Fitting a minibinder to an ATP-cone domain

How do you grip a surface that is both greasy and positively charged? This site, on an ATP-cone domain-containing protein from the DPANN group, sets nonpolar side chains among many lysines and arginines, and a binder has to accommodate both. All structures and binding changes described here are computational predictions rather than observations.

The target sequence is MTAIIKRSGKRQKFSKAKIKRAIEKAAQKGKVSKKERLKIAREISEGISKAFRRTRSVRASEVRRRILQRLETKSKASVRAWQQYDRKRRNKKRR

The starting binder, 83 residues long, is SELEEVERILRSSNFSDTFRNFLQDAAMASFSDEDDDEEAEEAEEEAERILEADPRAEERAMRVYRRYLRRKLRRLRRRARRQ

Predicted starting complex, target first:
């Protein structure tokens, strides 16, 4: 229902499972225990899904920003890990 | 090399771990500003659809990833032969 919009204009289906996986990866890199990162991923993905339930479309960067805002209250290290991933990806593409 | 890495993954006895890492990496990339690997994205989305319909269907989802890797391997081998 909700579409995620990339900078290119490409549309992707909103997926709670993708949000969970992204959070789990970031939290793992942030050295959060498995049990805690599964809990964090479940809680944040549910909250984000509810926040966009009636939204027709949303930019990928906005979804990311909202995820990171909630994640920061749980683990700043996980936020830093995600930001490092984005930086590496951006630098690889530019170069 | 990338060719050697794909060959290694396809031979791997820990393919399921590699598949799970692929899903996690693709998920993080999906929230970036730009998408520069359309085939990987398509494979991730198809695998995701399978798992959303039935979380126990990991083997079917892994076949999608294996097909993506085999397609990528063929492209890498063709490119290497031309150069």
């Amino acid at each position: 229902m909700t579409a995620i919009i990339k900078r290119s204009g490409k549309r992707q289906k909103f997926s709670k499972a993708k949000i969970k996986r992204a959070i789990e990866k970031a939290a793992q890199k942030g050295k959060v225990s498995k049990k805690e990162r599964l809990k964090i991923a479940r809680e944040i993905s549910e909250g984000i899904s509810k926040a966009f339930r009636r939204t027709r479309s949303v930019r990928a960067s906005e979804v990311r920003r909202r995820i990171l805002q909630r994640l920061e209250t749980k683990s700043k290290a996980s936020v830093r890990a995600w930001q490092q991933y984005d930086r590496k990806r951006r630098n690889k593409k530019r170069r | 090399s990338e060719l050697e890495e794909v060959e290694r993954i396809l031979r791997s006895s820990n393919f399921s771990d590699t598949f799970r890492n692929f899903l996690q990496d693709a998920a993080m990339a999906s929230f970036s500003d730009e998408d520069d690997d359309e085939e990987a994205e398509e494979a991730e989305e198809e695998a995701e659809r399978i798992l959303e319909a039935d979380p126990r269907a990991e083997e079917r989802a892994m076949r999608v990833y294996r097909r993506y890797l085999r397609r990528k391997l063929r492209r890498l081998r063709r490119r290497a032969r031309r150069q």

The binder meets the target with its second helix, the following loop and its third helix. Each mutant is made from, and compared with, the current lead, initially this starting design.

Which should bind more strongly, the current lead or a mutant with Ala29 to Arg and Ser30 to Asn? The lead, by a wide predicted margin. At the end of the binder's second helix, Ala29 rests against target Arg89, so an arginine here brings like charges together. Binder positions 29, 30 and 32 also lose their backbone hydrogen bonds to target Lys6. Repulsion is a plausible cause, though either swap could contribute.

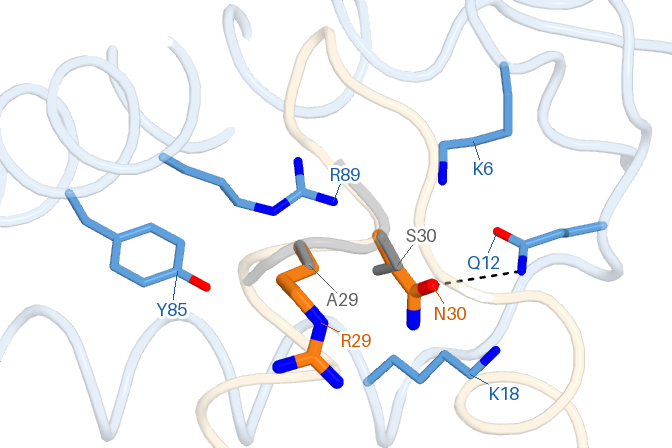
Ala29 to Arg and Ser30 to Asn, with old side chains gray, new ones orange, and target residues including Lys6, Lys18 and Arg89 blue. The close-ups each come from a single predicted structure, whose polar contacts are dashed; the discussion ignores those that don't recur across predictions.

Up, down or flat: what does Asp25 to Met do to predicted binding? Up. In the second helix, the aspartate forms a salt bridge with target Lys25. Methionine instead lies against target Lys25, Lys29 and Tyr85. Lysine has a long hydrocarbon stem beneath its charge, so nonpolar packing may be worth more here than the ion pair. This mutant becomes the current lead.

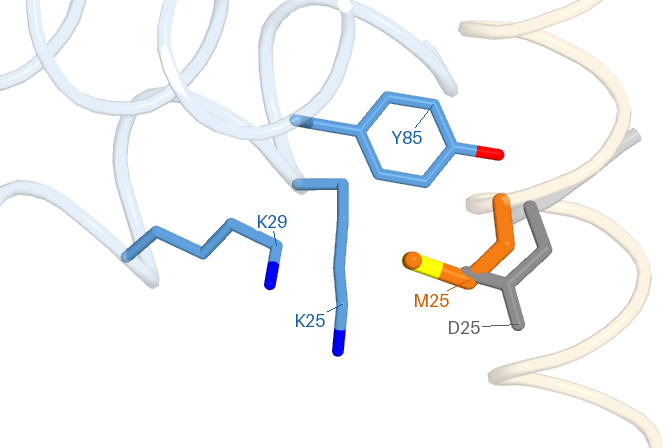
Asp25 to Met beside target Lys25, Lys29 and Tyr85.

Is Phe31 to Trp with Arg56 to Ser worth making for tighter binding? Probably not; predicted binding is unchanged. Binder Phe31 reaches from the second helix into a pocket that includes target Ile19, Val63 and Trp82. Tryptophan adds target Ile4, Ala60 and Ile67 but leaves Ala22, with no apparent net benefit. Binder position 56, in a loop, makes no lasting contact either way. Neither swap is kept.

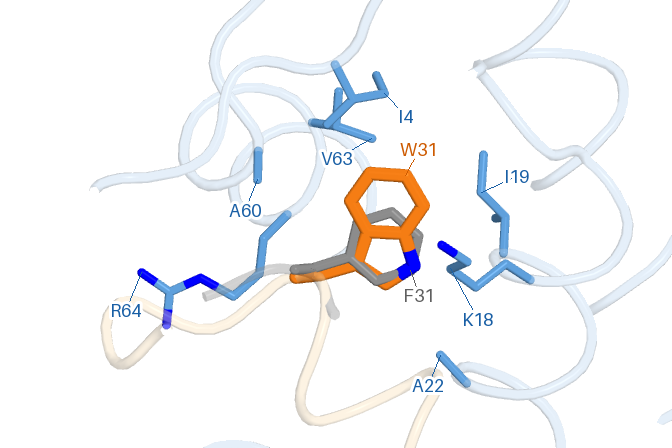
Phe31 to Trp among target residues including Ile4, Ile19, Ala60 and Val63.

How does binding shift, if at all, with Ala26 to Gln and Met28 to Ile? It is predicted to shift upward. Both lie in the second helix, where position 26 has no steady target partner. Ile28 touches the same target residues as methionine: Ala22, Lys25, Trp82 and Tyr85. A stiffer, branched side chain may suit this patch, but the effects of the two swaps cannot be separated. Both join the current lead.

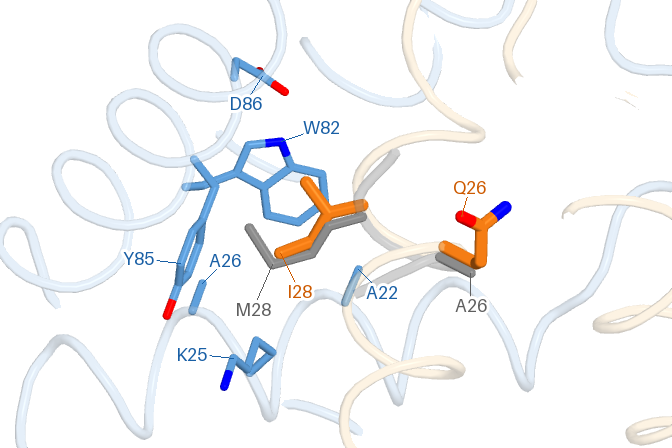
Met28 to Ile and Ala26 to Gln, with target Ala22, Lys25, Trp82 and Tyr85.

Rank Ile28 to His with Glu45 to Gln against the current lead: which is stronger? The lead is predicted to bind far more strongly. Histidine keeps target Ala22, Trp82 and Tyr85 but loses Lys25, and its polar ring probably suits this oily patch poorly. In the third helix, Glu45 only grazes target Lys18, and glutamine loses that touch along with the charge. Binder Asp33 also loses bonds to target Arg59 and Ser61.

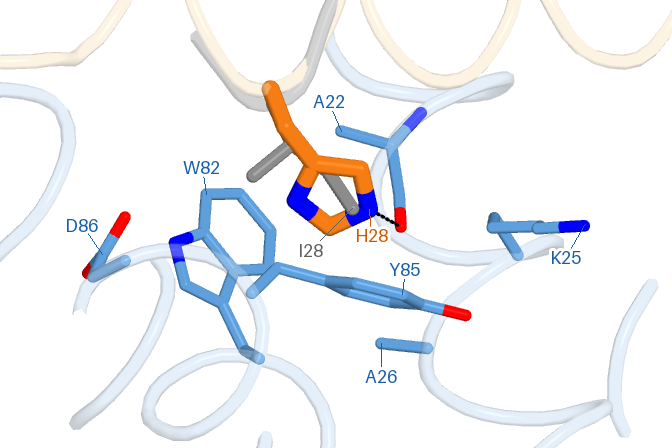
Ile28 to His near target Ala22, Lys25, Trp82 and Tyr85.

Does predicted binding go up, go down or stay flat with Ala29 to Met and Phe31 to Met? Down. Binder position 29 still leans on target Arg89, but Met31 misses target Ile4, Val63 and Ile67, all of which phenylalanine reaches. A thin, flexible chain probably fills the pocket less well than a ring, although added bulk at 29 may also matter.

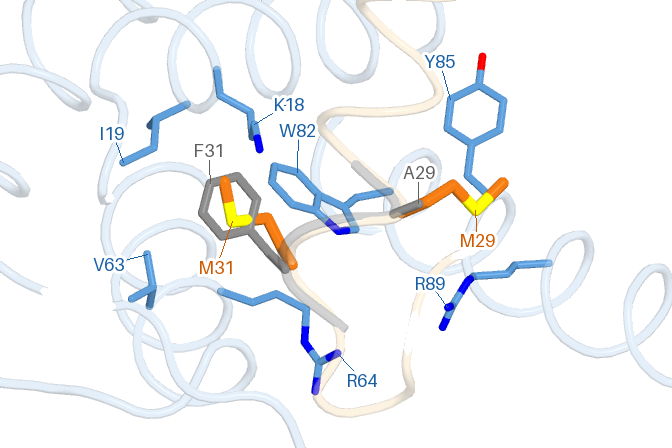
Phe31 to Met and Ala29 to Met, with target Ile19, Val63, Trp82 and Arg89.

Is Phe31 to Trp alone worth synthesizing for a tighter grip? Probably not; computed binding looks the same. Both rings touch target Ile4, Lys18, Ile19, Val63, Arg64, Ile67 and Trp82. The pocket seems to accept the larger ring without rewarding it, and the current lead keeps phenylalanine.

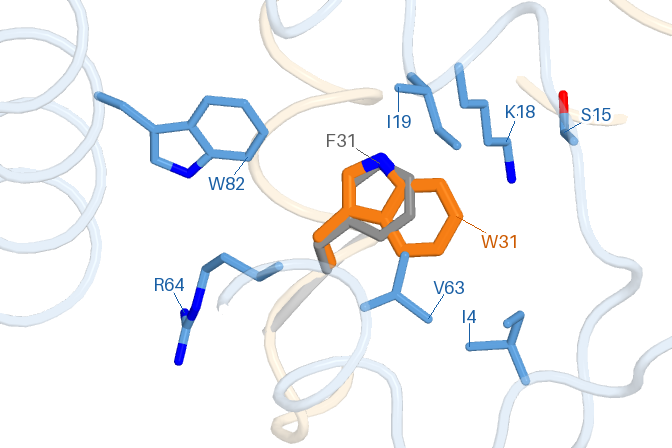
Phe31 to Trp amid target Ile4, Ile19, Val63 and Trp82.

What shift, if any, follows Leu23 to Ala, Glu41 to Lys and Glu44 to Gln? Predicted binding falls steeply. Binder Leu23, in the second helix, lies along target Arg21, which alanine hardly reaches. In the third helix, position 41 loses a salt bridge to target Lys10 and a hydrogen bond to Gln12, while position 44 loses its bridge to target Lys18. New salt bridges from binder Asp36 and Glu38 apparently cannot compensate. No single swap can be blamed.

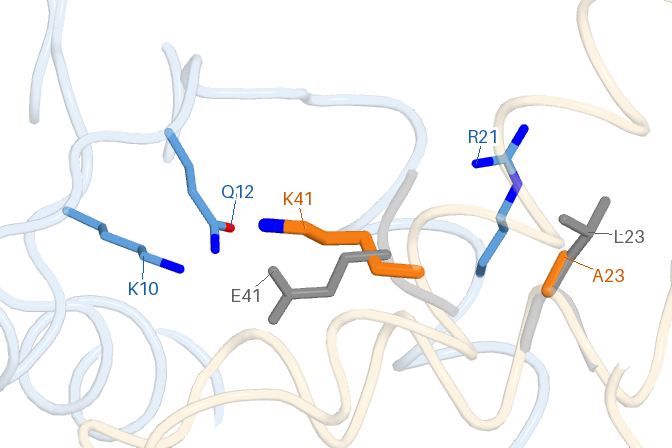
Glu41 to Lys and Leu23 to Ala, with target Lys10, Gln12 and Arg21.

Which ranks higher, the current lead or a mutant with Leu23 to Lys and Glu41 to Lys? The lead, with much stronger predicted binding. Binder Lys23 still touches target Arg21 but sets a positive charge beside it, and Lys41 lets go of target Lys10 and Gln12. Binder Glu44 and Glu48 lose their salt bridges too. This basic face probably repels the added lysines.

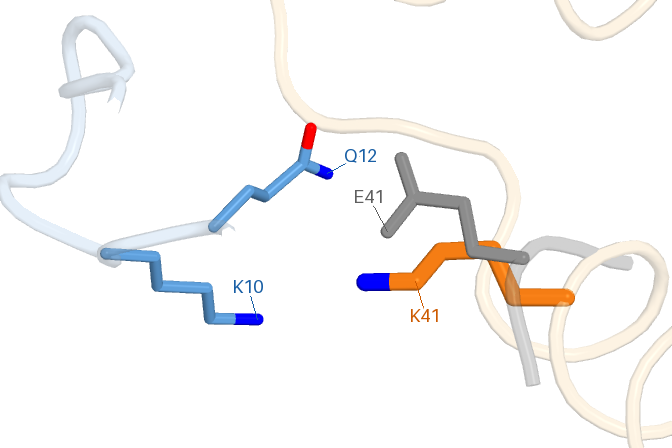
Glu41 to Lys near target Lys10 and Gln12.

Up, down or flat for Met25 to Ile with Glu44 to Asp? Flat, in the prediction. Isoleucine covers target Lys25 and Tyr85 as methionine does, and aspartate preserves the salt bridge to target Lys18. Binder Glu41 loses its hydrogen bond to target Gln12, but each swap retains its chemical character, which may explain the tie. The lead stays as it is.

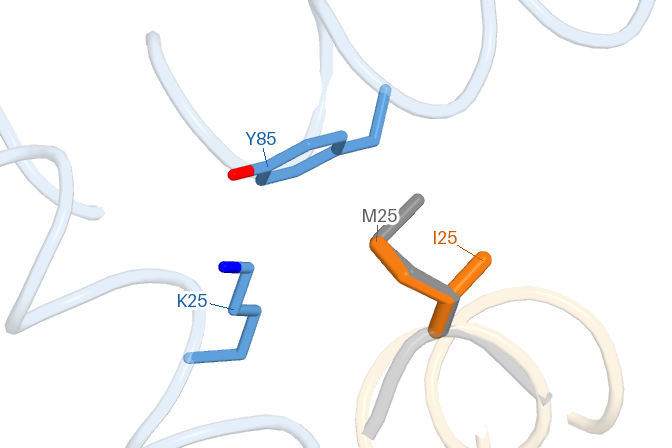
Met25 to Ile against target Lys25 and Tyr85.

If the goal is tighter binding, is Ser13 to Glu worth making? Probably not; binding is expected to stay level. This binder loop position has no stable contact with the target before or after. Extra negative charge seems to do little this far from a partner, and the swap is dropped.

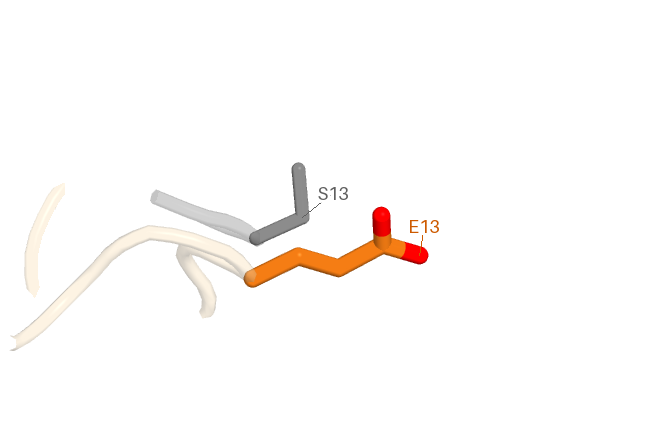
Ser13 to Glu, with no target residue close enough to draw.

Does Asn21 to Asp shift binding? The model predicts no real shift. This second-helix residue exchanges a hydrogen bond to target Lys25 for a salt bridge, while binder Glu41 loses its bond to target Gln12. Water competes for charged groups, so an ion pair need not beat a neutral hydrogen bond. Asparagine stays.

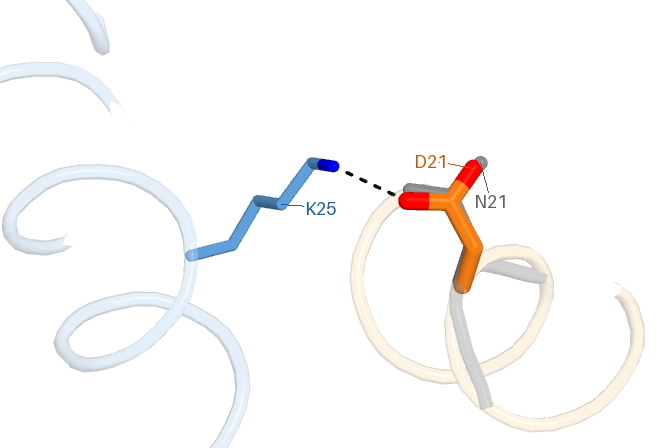
Asn21 to Asp beside target Lys25.

Rank Glu48 to Asp against the current lead: which binds more strongly? Neither; their predicted binding is equivalent. From the third helix, both acids form a salt bridge with target Arg21, so the shorter reach appears sufficient. The lead retains glutamate.

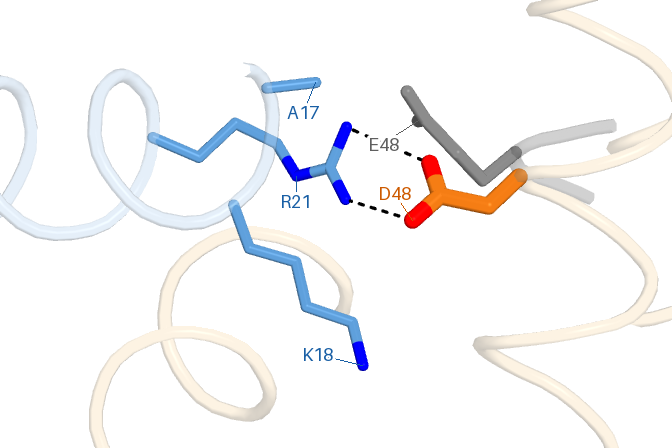
Glu48 to Asp near target Ala17, Lys18 and Arg21.

With Glu34 to Thr and Glu48 to Phe, is predicted binding up, down or flat? Down. In the binder's loop, Glu34 has a salt bridge to target Lys93 and a backbone hydrogen bond to Lys6, whereas threonine merely brushes target Arg90. Binder Phe48 settles against target Ser15, Ala17 and Arg21 but cannot pair with the arginine's charge. The new packing seems not to repay the loss of both acids.

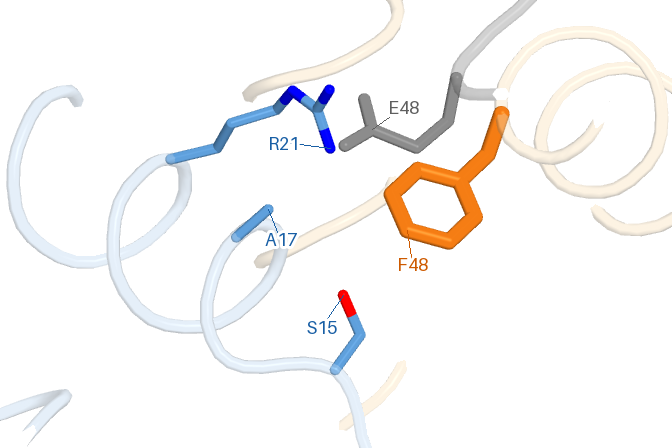
Glu48 to Phe with target Ser15, Ala17 and Arg21.

Is a mutant with Ala27 to Lys and Glu44 to Gln worth synthesizing? No, it is predicted to bind far worse. In the lead, second-helix Ala27 nestles against target Lys18, Arg21 and Ala22, and binder Glu44 pairs with that same lysine. The mutant cannot be placed reliably on the target, so its contacts are unknown. Crowding and repulsion are reasonable guesses.

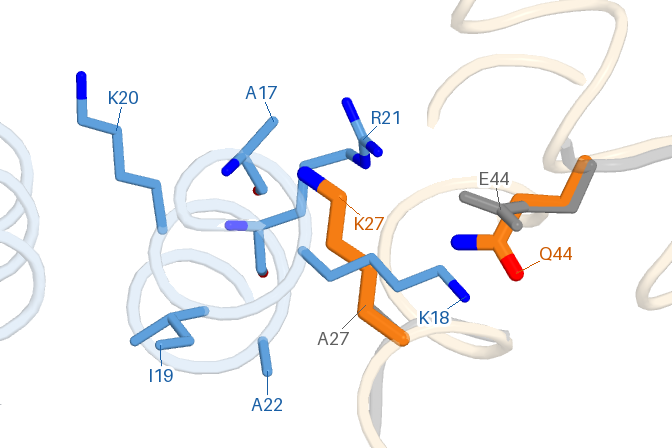
Ala27 to Lys and Glu44 to Gln, overlaid on the earlier design's pose, near target Lys18, Arg21 and Ala22.

How does binding move, if at all, with Ala27 to Leu? It is predicted to drop sharply. Leucine touches target Arg21, Ala22 and Lys25 but no longer Lys18. Binder Asn21 loses its hydrogen bond, and binder Met25 moves from target Lys25 and Tyr85 to Lys88 and Lys92. With no charge altered, the likely explanation is that extra bulk unseats the helix.

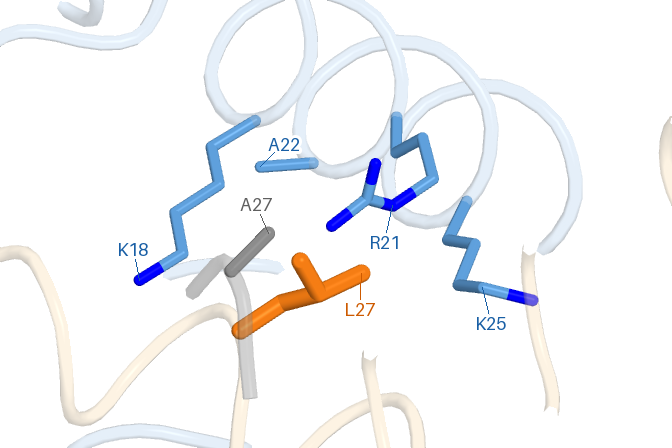
Ala27 to Leu among target Lys18, Arg21, Ala22 and Lys25.

Which is stronger, the current lead or a mutant with Ser16 to Ala, Phe31 to Trp and Asp36 to Gly? The mutant is predicted to bind more strongly, and all three swaps are kept. The contacts do not explain why. Binder Trp31 touches the same residues as phenylalanine and is neutral on its own, while positions 16 and 36 have no steady partner before or after. Alanine might stabilize the second helix, or glycine might relax the loop.

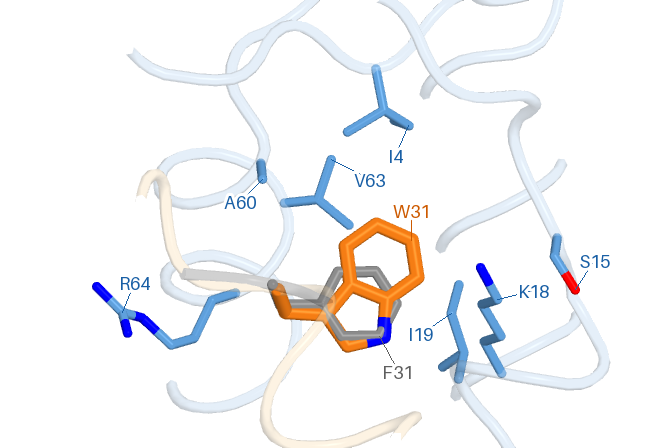
Phe31 to Trp with target Ile4, Ile19, Val63 and Arg64.

That mutant is the best design overall, predicted to bind far better than the start. It carries Ser16 to Ala, Asp25 to Met, Ala26 to Gln, Met28 to Ile, Phe31 to Trp and Asp36 to Gly.

Its sequence is SELEEVERILRSSNFADTFRNFLQMQAIASWSDEDGDEEAEEAEEEAERILEADPRAEERAMRVYRRYLRRKLRRLRRRARRQ

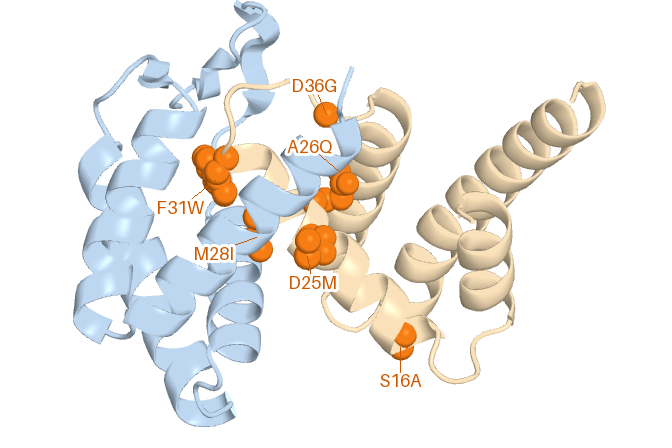
The final complex, with the target pale blue, the binder pale orange and side chains that differ from the start as orange spheres.

What does this target want? The predictions favor a nonpolar face on the binder's second helix. Position 31 takes an aromatic ring, Phe or Trp, for the pocket around target Ile19, Val63 and Trp82. Met or Ile at binder position 25 covers target Lys25 and Tyr85, and Ile at 28, favored together with Gln26, fills the adjoining patch. Binder position 27 should stay as small as alanine. Leu23 and Ala29 are also worth keeping, though neither is tested alone.

Around that core, the predictions favor acids with a partner in reach: binder Asp33 with target Arg59, and likewise Glu34 with Lys93, Glu41 with Lys10, Glu44 with Lys18 and Glu48 with Arg21. Aspartate also serves at 44 or 48, while extra acids at binder positions 13 and 21 bring no predicted gain. Avoid bulk at 27 and, on the evidence of combined swaps, a polar ring at 28, the removal of paired acids, and positive charges facing the target's lysines and arginines.